# Designing a minibinder against a glutaredoxin family protein

The surface covered by this binder runs from a stretch of β-strand, through a short loop, onto a helix. It is rich in arginine, with hydrophobic side chains and an aspartate set among the positive charges. It belongs to our target, a glutaredoxin family protein from Planctomycetota. All structures and outcomes here are computed predictions, not laboratory measurements.

Target sequence: MKVILYTRQGCHLCEDAEKLLREHGATPDLIDIDADPALREQFNVCVPVVEIDGRIRFRGRVDPLLLRRLLHR

Starting binder, 75 residues: SSKFAKLSKKDREKAINIIRKVAKKSPIPLILSEVYIAVKKEFKKKFKLTDDEVYDVVMDILELYPIEGYDPFNN

Predicted starting complex, target first:
Amino acid sequence: MKVILYTRQGCHLCEDAEKLLREHGATPDLIDIDADPALREQFNVCVPVVEIDGRIRFRGRVDPLLLRRLLHR
Amino acid sequence: SSKFAKLSKKDREKAINIIRKVAKKSPIPLILSEVYIAVKKEFKKKFKLTDDEVYDVVMDILELYPIEGYDPFNN
């Protein structure tokens, strides 16, 4: 299972998403969208974005029940 | 086990229509989690579903039917 968290500096929702992912036993790869002009264009300040196995599963807020289902079922 | 398939024909049609209305009202295309969050309370009440069963029903509908305003590529 591959978990990616698209994030940027100073983003409180991004910090909350990372904490929740780690609390549920995920080890997200963190990608700073400001390090790549293509990523900045793609996400348009829509961080956090959680991608699991190549699909975007959450934008903004992460639902804990849905996260448990995606990570542990 | 497909909880959607076990709903009555009338309830399946209601569920599909609720999702269509939610997705059509959105100014941007919705992803799965956003559809789920938007319909969870109503689906639990109307169809007597648990949180997990609502998720299964939403997934089934989004896979089986074209829904205007839903983004299938980020599902």

Each mutant is made from, and compared with, the best design so far, called the template. Replacements are always in the binder, and target residues are identified as such.

## The binder's loops and the target's strand

We begin with isoleucine 31 to serine, aspartate 51 to serine and asparagine 74 to glutamate. Predicted affinity decreases. In the template, loop residue Ile31 lies against target Arg57, Phe58 and Arg59, while Asp51 meets target Leu65 and Asn74 meets target Ile56. The mutant cannot be placed reliably, perhaps partly because serine lacks isoleucine's hydrophobic shape.

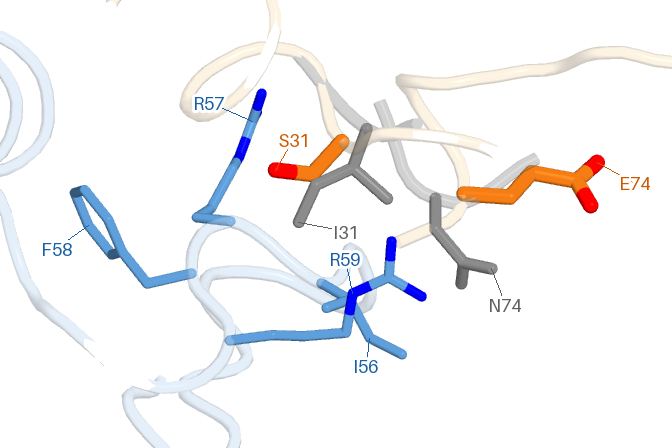
Isoleucine 31 to serine and asparagine 74 to glutamate, overlaid on the template's pose near target residues Ile56 to Arg59, with old side chains gray, new ones orange and target residues blue. Each close-up shows one of several predicted models, with close polar atoms joined by dashes; the discussion ignores those that don't recur across predictions.

With isoleucine 31 to lysine, lysine 40 to arginine and asparagine 75 to valine, the modelled interaction gets weaker. The template has a salt bridge from Lys40 to target Asp63 and a backbone hydrogen bond from Asn75 to target Arg57. The mutant's position is uncertain, but Lys31 would bring a positive charge toward the target's arginines.

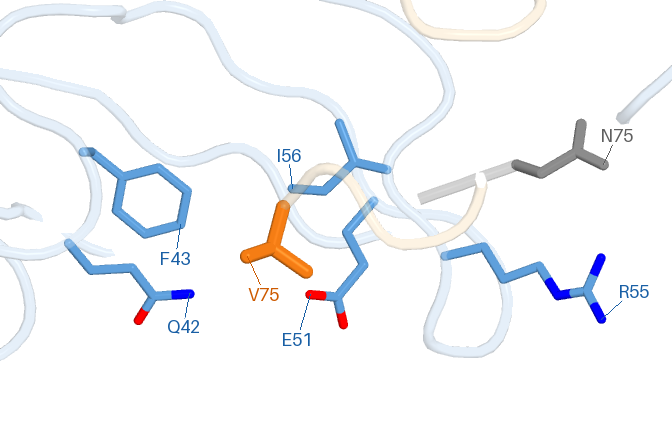
Asparagine 75 to valine, overlaid on the template's pose, with target Glu51, Arg55 and Ile56.

Lysine 41 to glutamate, aspartate 51 to proline and phenylalanine 73 to glutamate are together predicted to be advantageous. Pro51, in helix 3, rests on target Leu65 as Asp51 does, and positions 41 and 73 make no lasting contact before or after. The contacts do not explain the gain. This mutant becomes the template.

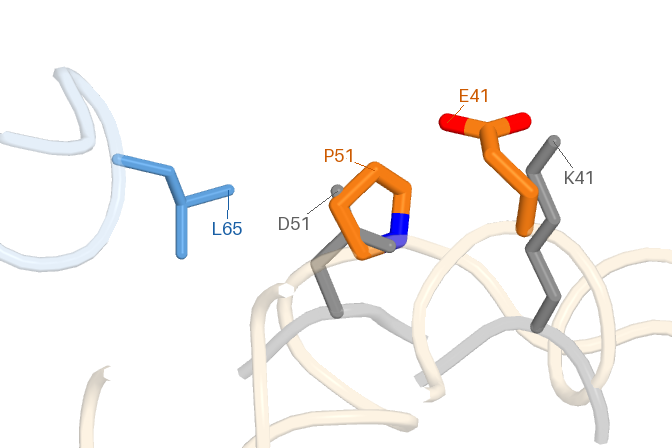
Aspartate 51 to proline and lysine 41 to glutamate, with target Leu65.

Next come isoleucine 31 to tyrosine, serine 33 to alanine and aspartate 56 to glutamate, and predicted affinity falls. In the template, Ile31 now also reaches target Ile56, and Asp56 pairs with target Arg69. Ser33, in helix 2, touches target Phe58 and hydrogen-bonds to the backbone of target Arg57. Alanine has no hydroxyl for that bond, and no dependable binding position emerges.

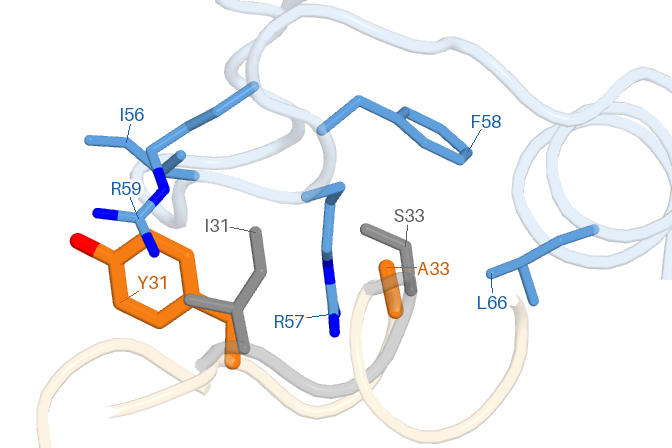
Isoleucine 31 to tyrosine and serine 33 to alanine, with target residues Ile56 to Arg59 and Leu66.

A mutant carrying isoleucine 31 to tyrosine, proline 72 to tryptophan and asparagine 75 to serine is less likely to bind, by the model. Its placement is unresolved. Since Pro72 and Asn75 only graze target Arg55 in the template, suspicion falls on the tyrosine.

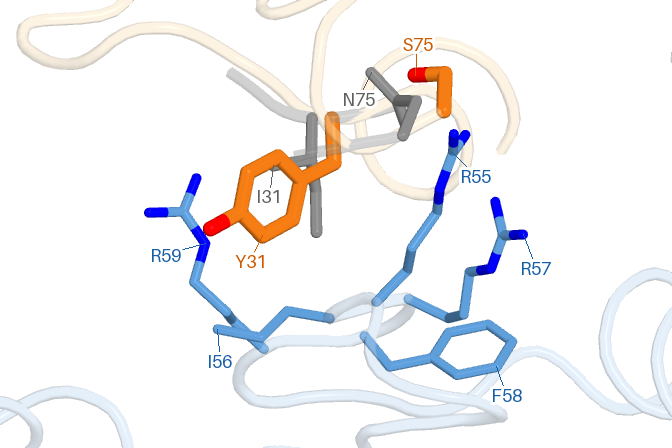
Isoleucine 31 to tyrosine and asparagine 75 to serine, with target residues Arg55 to Arg59.

Isoleucine 31 to tryptophan, on its own, is predicted to be damaging. This single replacement leaves the binder without a well-defined position. Tryptophan is also hydrophobic, so the fit against the target's strand probably depends on size and shape.

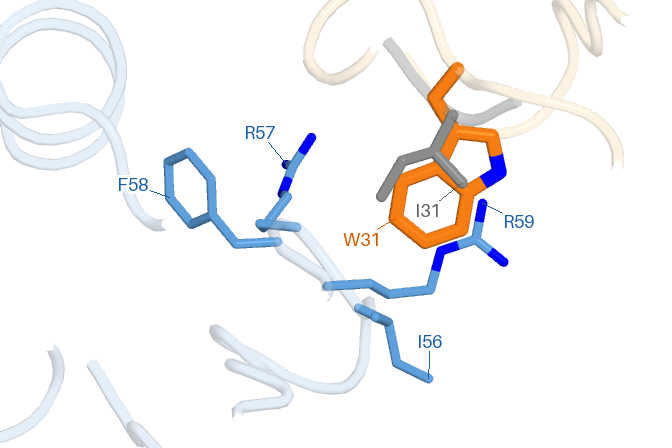
Isoleucine 31 to tryptophan, with target residues Ile56 to Arg59.

## The binder's helices and the target's helix

When we combine proline 29 to tryptophan, aspartate 52 to histidine and tyrosine 55 to aspartate, predicted affinity falls sharply. In the template, Pro29 makes a backbone hydrogen bond to target Arg59, Asp52 touches target Leu65 and pairs with target Arg69, and Tyr55 covers target Leu66 and Arg69. No convincing complex emerges, and any of these replacements could contribute.

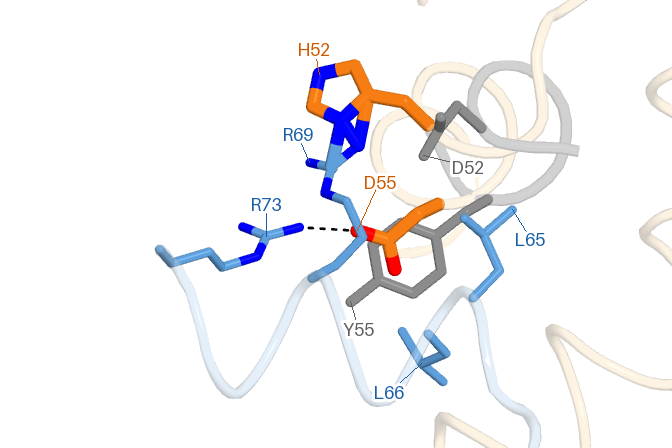
Aspartate 52 to histidine and tyrosine 55 to aspartate, with target Leu65, Leu66, Arg69 and Arg73.

With leucine 32 to phenylalanine alone, predicted affinity increases greatly. Leu32, in helix 2, has no consistent contact, whereas Phe32 packs against target Leu66. The larger ring presumably spans a gap and buries more hydrophobic surface. Phe32 joins the template.

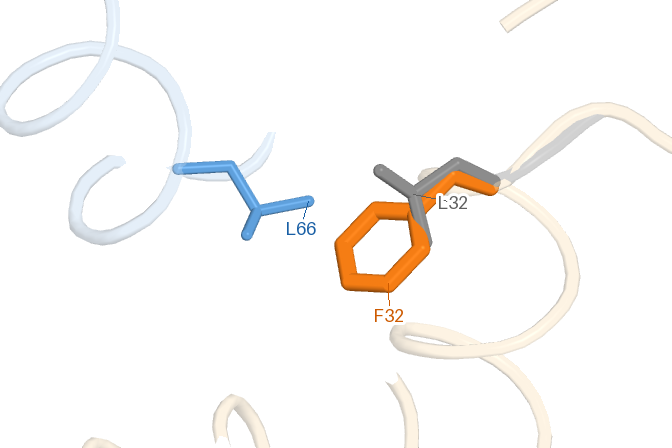
Leucine 32 to phenylalanine, with target Leu66.

Glutamate 34 to aspartate, aspartate 52 to glycine and proline 72 to threonine make the modelled interaction much weaker. Asp34, one methylene shorter, keeps the salt bridge to target Arg59 but loses the packing against it. Gly52 gives up the salt bridge to target Arg69 and may loosen helix 3, while Thr72 loses a faint contact with target Arg55.

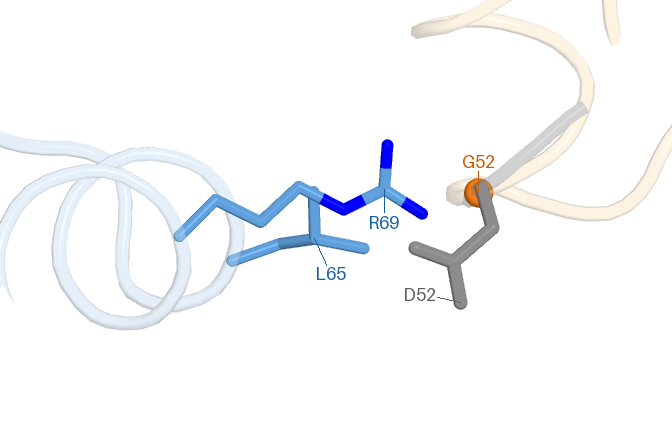
Aspartate 52 to glycine, with target Leu65 and Arg69.

Serine 33 to methionine, tyrosine 36 to valine and lysine 40 to histidine, all in helix 2, are together predicted to be very damaging. They remove the serine hydroxyl, the ring lying on target Asp63 and Leu66, and the lysine paired with target Asp63. The mutant has no trustworthy placement, and the effects cannot be separated.

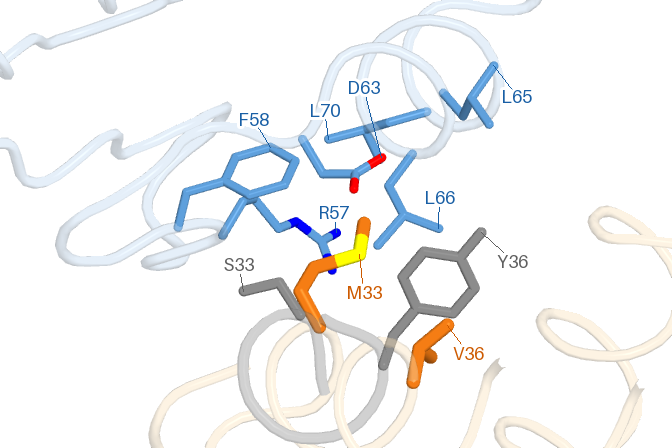
Serine 33 to methionine and tyrosine 36 to valine, with target Arg57, Phe58, Asp63 and Leu66.

After aspartate 52 to glutamate, proline 72 to lysine and asparagine 75 to glutamine, predicted affinity rises. Glu52 trades the salt bridge with target Arg69 for packing on target Leu65, and Lys72 has no stable partner. Where Asn75 hydrogen-bonds to target Arg55 and Arg57, Gln75 keeps only a backbone bond to the former. These contacts offer no clear reason for the gain. All three replacements enter the template.

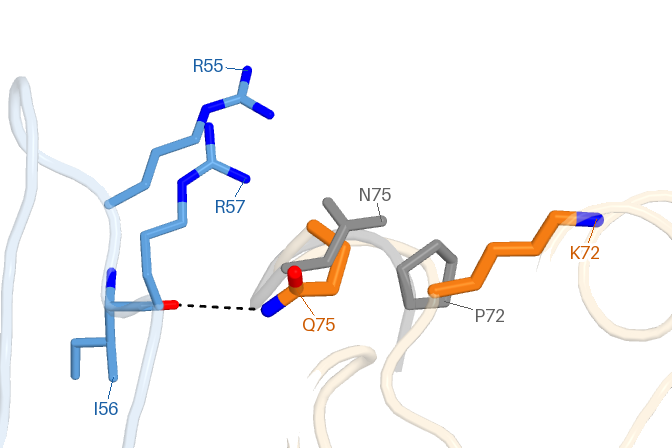
Asparagine 75 to glutamine and proline 72 to lysine, with target Arg55, Ile56 and Arg57.

Leucine 30 to serine, glutamate 34 to aspartate and tyrosine 55 to glycine give a mutant far less likely to bind, by the model. Position 30 still skims target Arg59, but Asp34 again loses packing there. Gly55 leaves target Leu66 and scarcely reaches target Arg69. New contacts, Ile28 with target Arg59 and Asp56 with target Arg69, apparently cannot compensate.

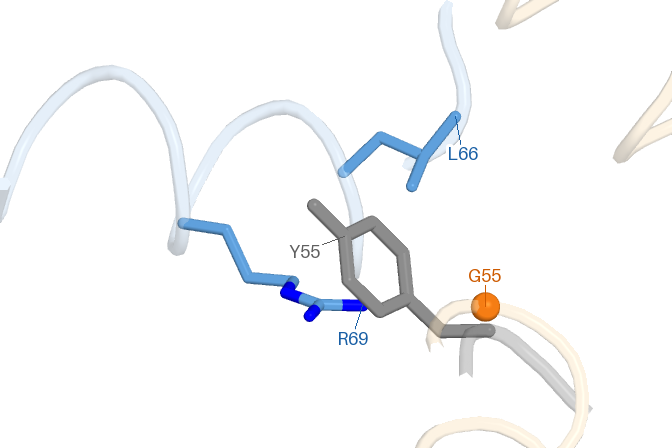
Tyrosine 55 to glycine, with target Leu66 and Arg69.

## Along the target's strand and its adjoining loop

Predicted affinity decreases with isoleucine 31 to leucine, glutamate 52 to glutamine and glutamine 75 to leucine. Leu31 keeps the packing on target Ile56, Arg57 and Phe58 and adds target Arg59, which Ile31 no longer covers in this template. Gln52 exchanges target Leu65 for a hydrogen bond to target Arg69, and Glu73 takes over the backbone bond to target Arg55 from position 75. With so little lost, the contacts leave the result unexplained.

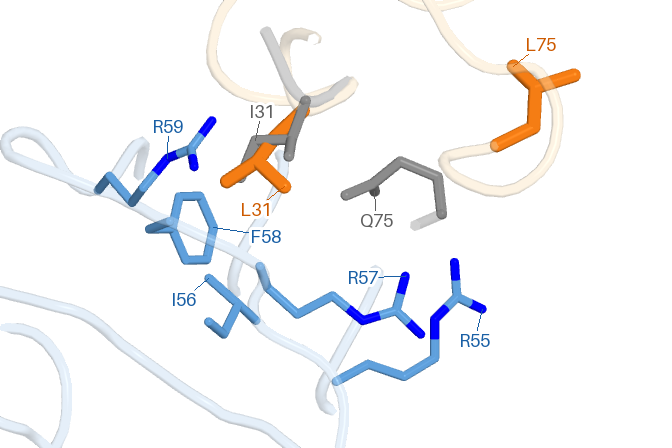
Isoleucine 31 to leucine and glutamine 75 to leucine, with target residues Arg55 to Arg59.

For isoleucine 28 to valine, isoleucine 31 to phenylalanine and isoleucine 37 to glutamine, predicted affinity falls steeply. In the template, Ile28 brushes target Arg59 and Ile37 rests on target Arg61 and Asp63. The mutant cannot be positioned with confidence, as with the other aromatic residues at 31, though the polar Gln37 may contribute.

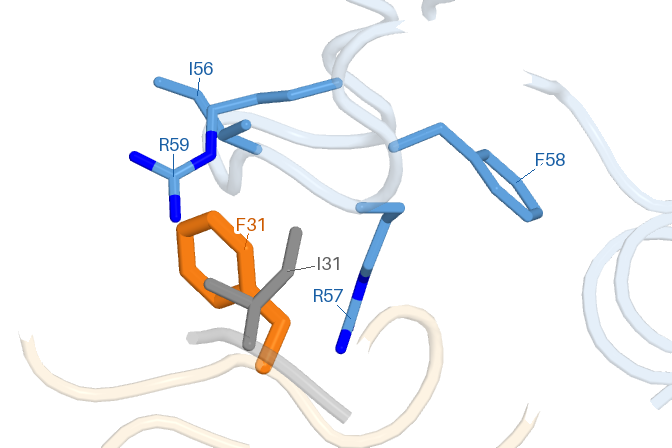
Isoleucine 31 to phenylalanine, with target residues Ile56 to Arg59.

Now take glutamate 34 to aspartate, glutamate 52 to aspartate and glutamine 75 to aspartate. The modelled interaction gets much weaker. Asp52 adds a salt bridge to target Arg69 and Asp75 a backbone hydrogen bond to target Arg57, yet Asp34 once more loses packing on target Arg59. That recurring loss suggests that glutamate's length matters.

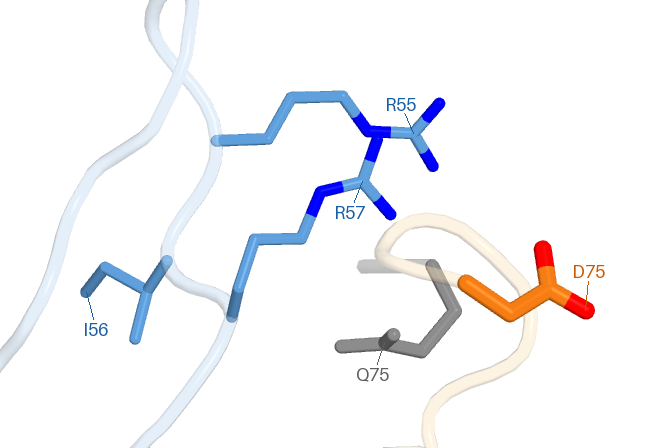
Glutamine 75 to aspartate, with target Arg55, Ile56 and Arg57.

The combination of proline 29 to tyrosine, serine 33 to methionine and proline 51 to phenylalanine is predicted to be severely damaging. No reliable arrangement is found. Pro51 hardly meets target Leu65 in the template, so likelier causes are the lost Ser33 hydroxyl or a reshaped loop where Pro29 bonds to target Arg59.

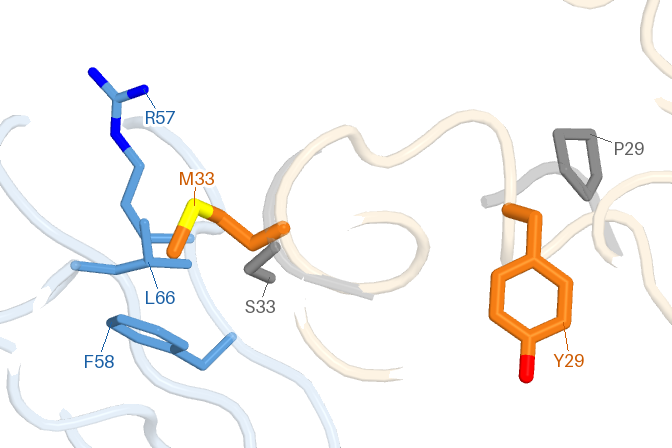
Serine 33 to methionine and proline 29 to tyrosine, overlaid on the template's pose, with target Arg57, Phe58 and Leu66.

With isoleucine 28 to valine, leucine 30 to isoleucine and phenylalanine 32 to isoleucine, predicted affinity decreases greatly. Positions 28 and 30 remain marginal to target Arg59, and Ile31 gains packing there. Ile32, however, loses target Leu66, which supports the idea that this position needs the ring's reach.

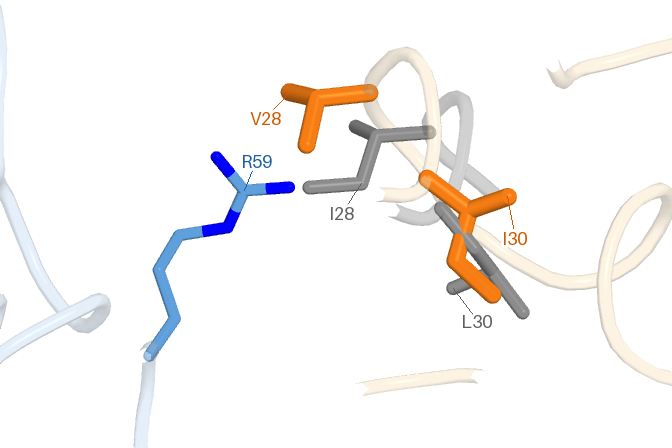
Isoleucine 28 to valine and leucine 30 to isoleucine, with target Arg59.

Isoleucine 37 to tryptophan, glutamate 41 to serine and glutamate 52 to aspartate leave the design less likely to bind, by the model. Trp37 keeps target Arg61 but loses target Asp63, Glu34 stops packing on target Arg59, and position 41 still has no steady partner. The lost packing may outweigh new salt bridges from Asp52 and Asp56 to target Arg69 and added contacts along the target's strand.

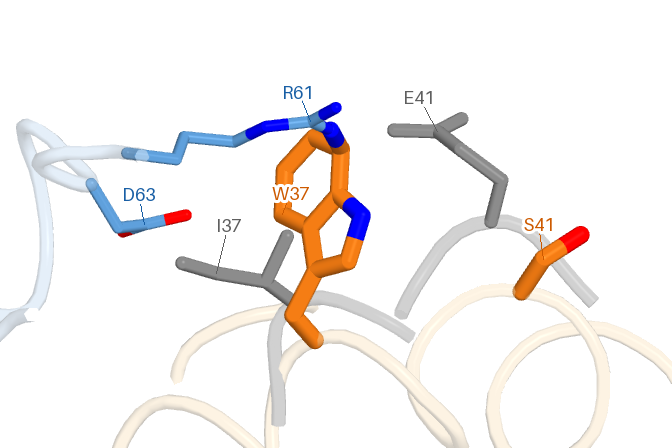
Isoleucine 37 to tryptophan and glutamate 41 to serine, with target Arg61 and Asp63.

Under serine 33 to leucine, tyrosine 36 to alanine and isoleucine 37 to histidine, predicted affinity falls a long way. The mutant's contacts cannot be read reliably. Leucine cannot supply the side-chain hydrogen bond to target Arg57, and alanine is probably too small to cover target Asp63 and Leu66.

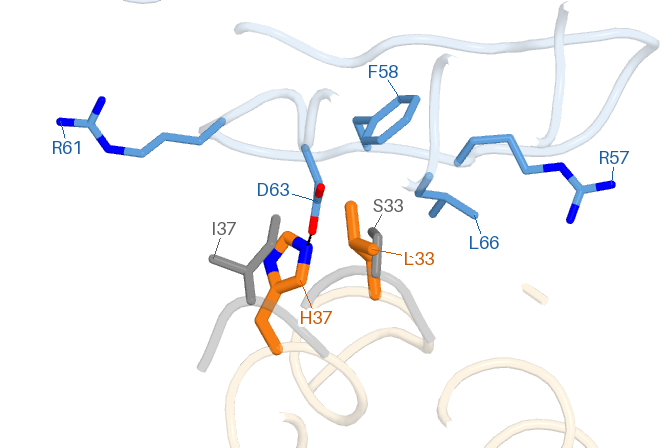
Serine 33 to leucine and isoleucine 37 to histidine, with target Arg57, Phe58, Arg61, Asp63 and Leu66.

## The interface as a whole

The best design carries Phe32, Glu41, Pro51, Glu52, Lys72, Glu73 and Gln75. Its interface is modelled with confidence, and its predicted affinity is far above that of the starting binder.

Final sequence: SSKFAKLSKKDREKAINIIRKVAKKSPIPLIFSEVYIAVKEEFKKKFKLTPEEVYDVVMDILELYPIEGYDKENQ

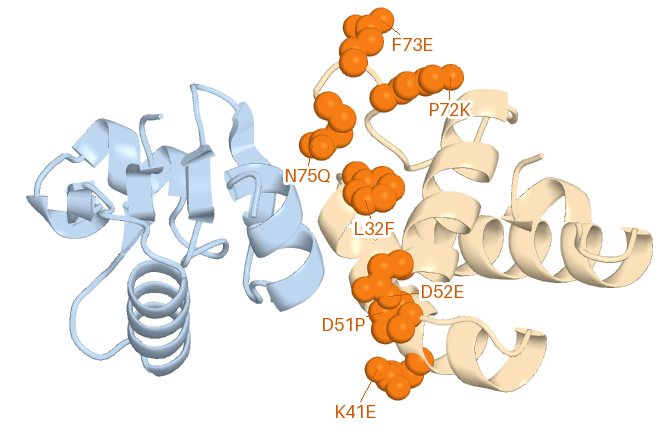
The final complex, with the target pale blue, the binder pale orange and side chains that differ from the start as orange spheres.

Along the target's strand, the predictions favor isoleucine at 31, a small hydroxyl-bearing serine at 33, and a glutamate at 34 long enough to both pair with and lie against target Arg59. Pro29 and Gln75 add backbone hydrogen bonds. At the target's loop, they favor the aliphatic Ile37 and the positive Lys40 opposite target Asp63. Around target Leu66 they favor aromatic rings: Phe32, Tyr36 and Tyr55. The evidence is firmest at 31 and 32, the only positions changed alone.

The predictions argue against aromatic or polar residues at 31, bulk at 33, a shorter acid at 34, and removal of the rings around target Leu66. They also favor keeping close packing over gaining salt bridges to target Arg69.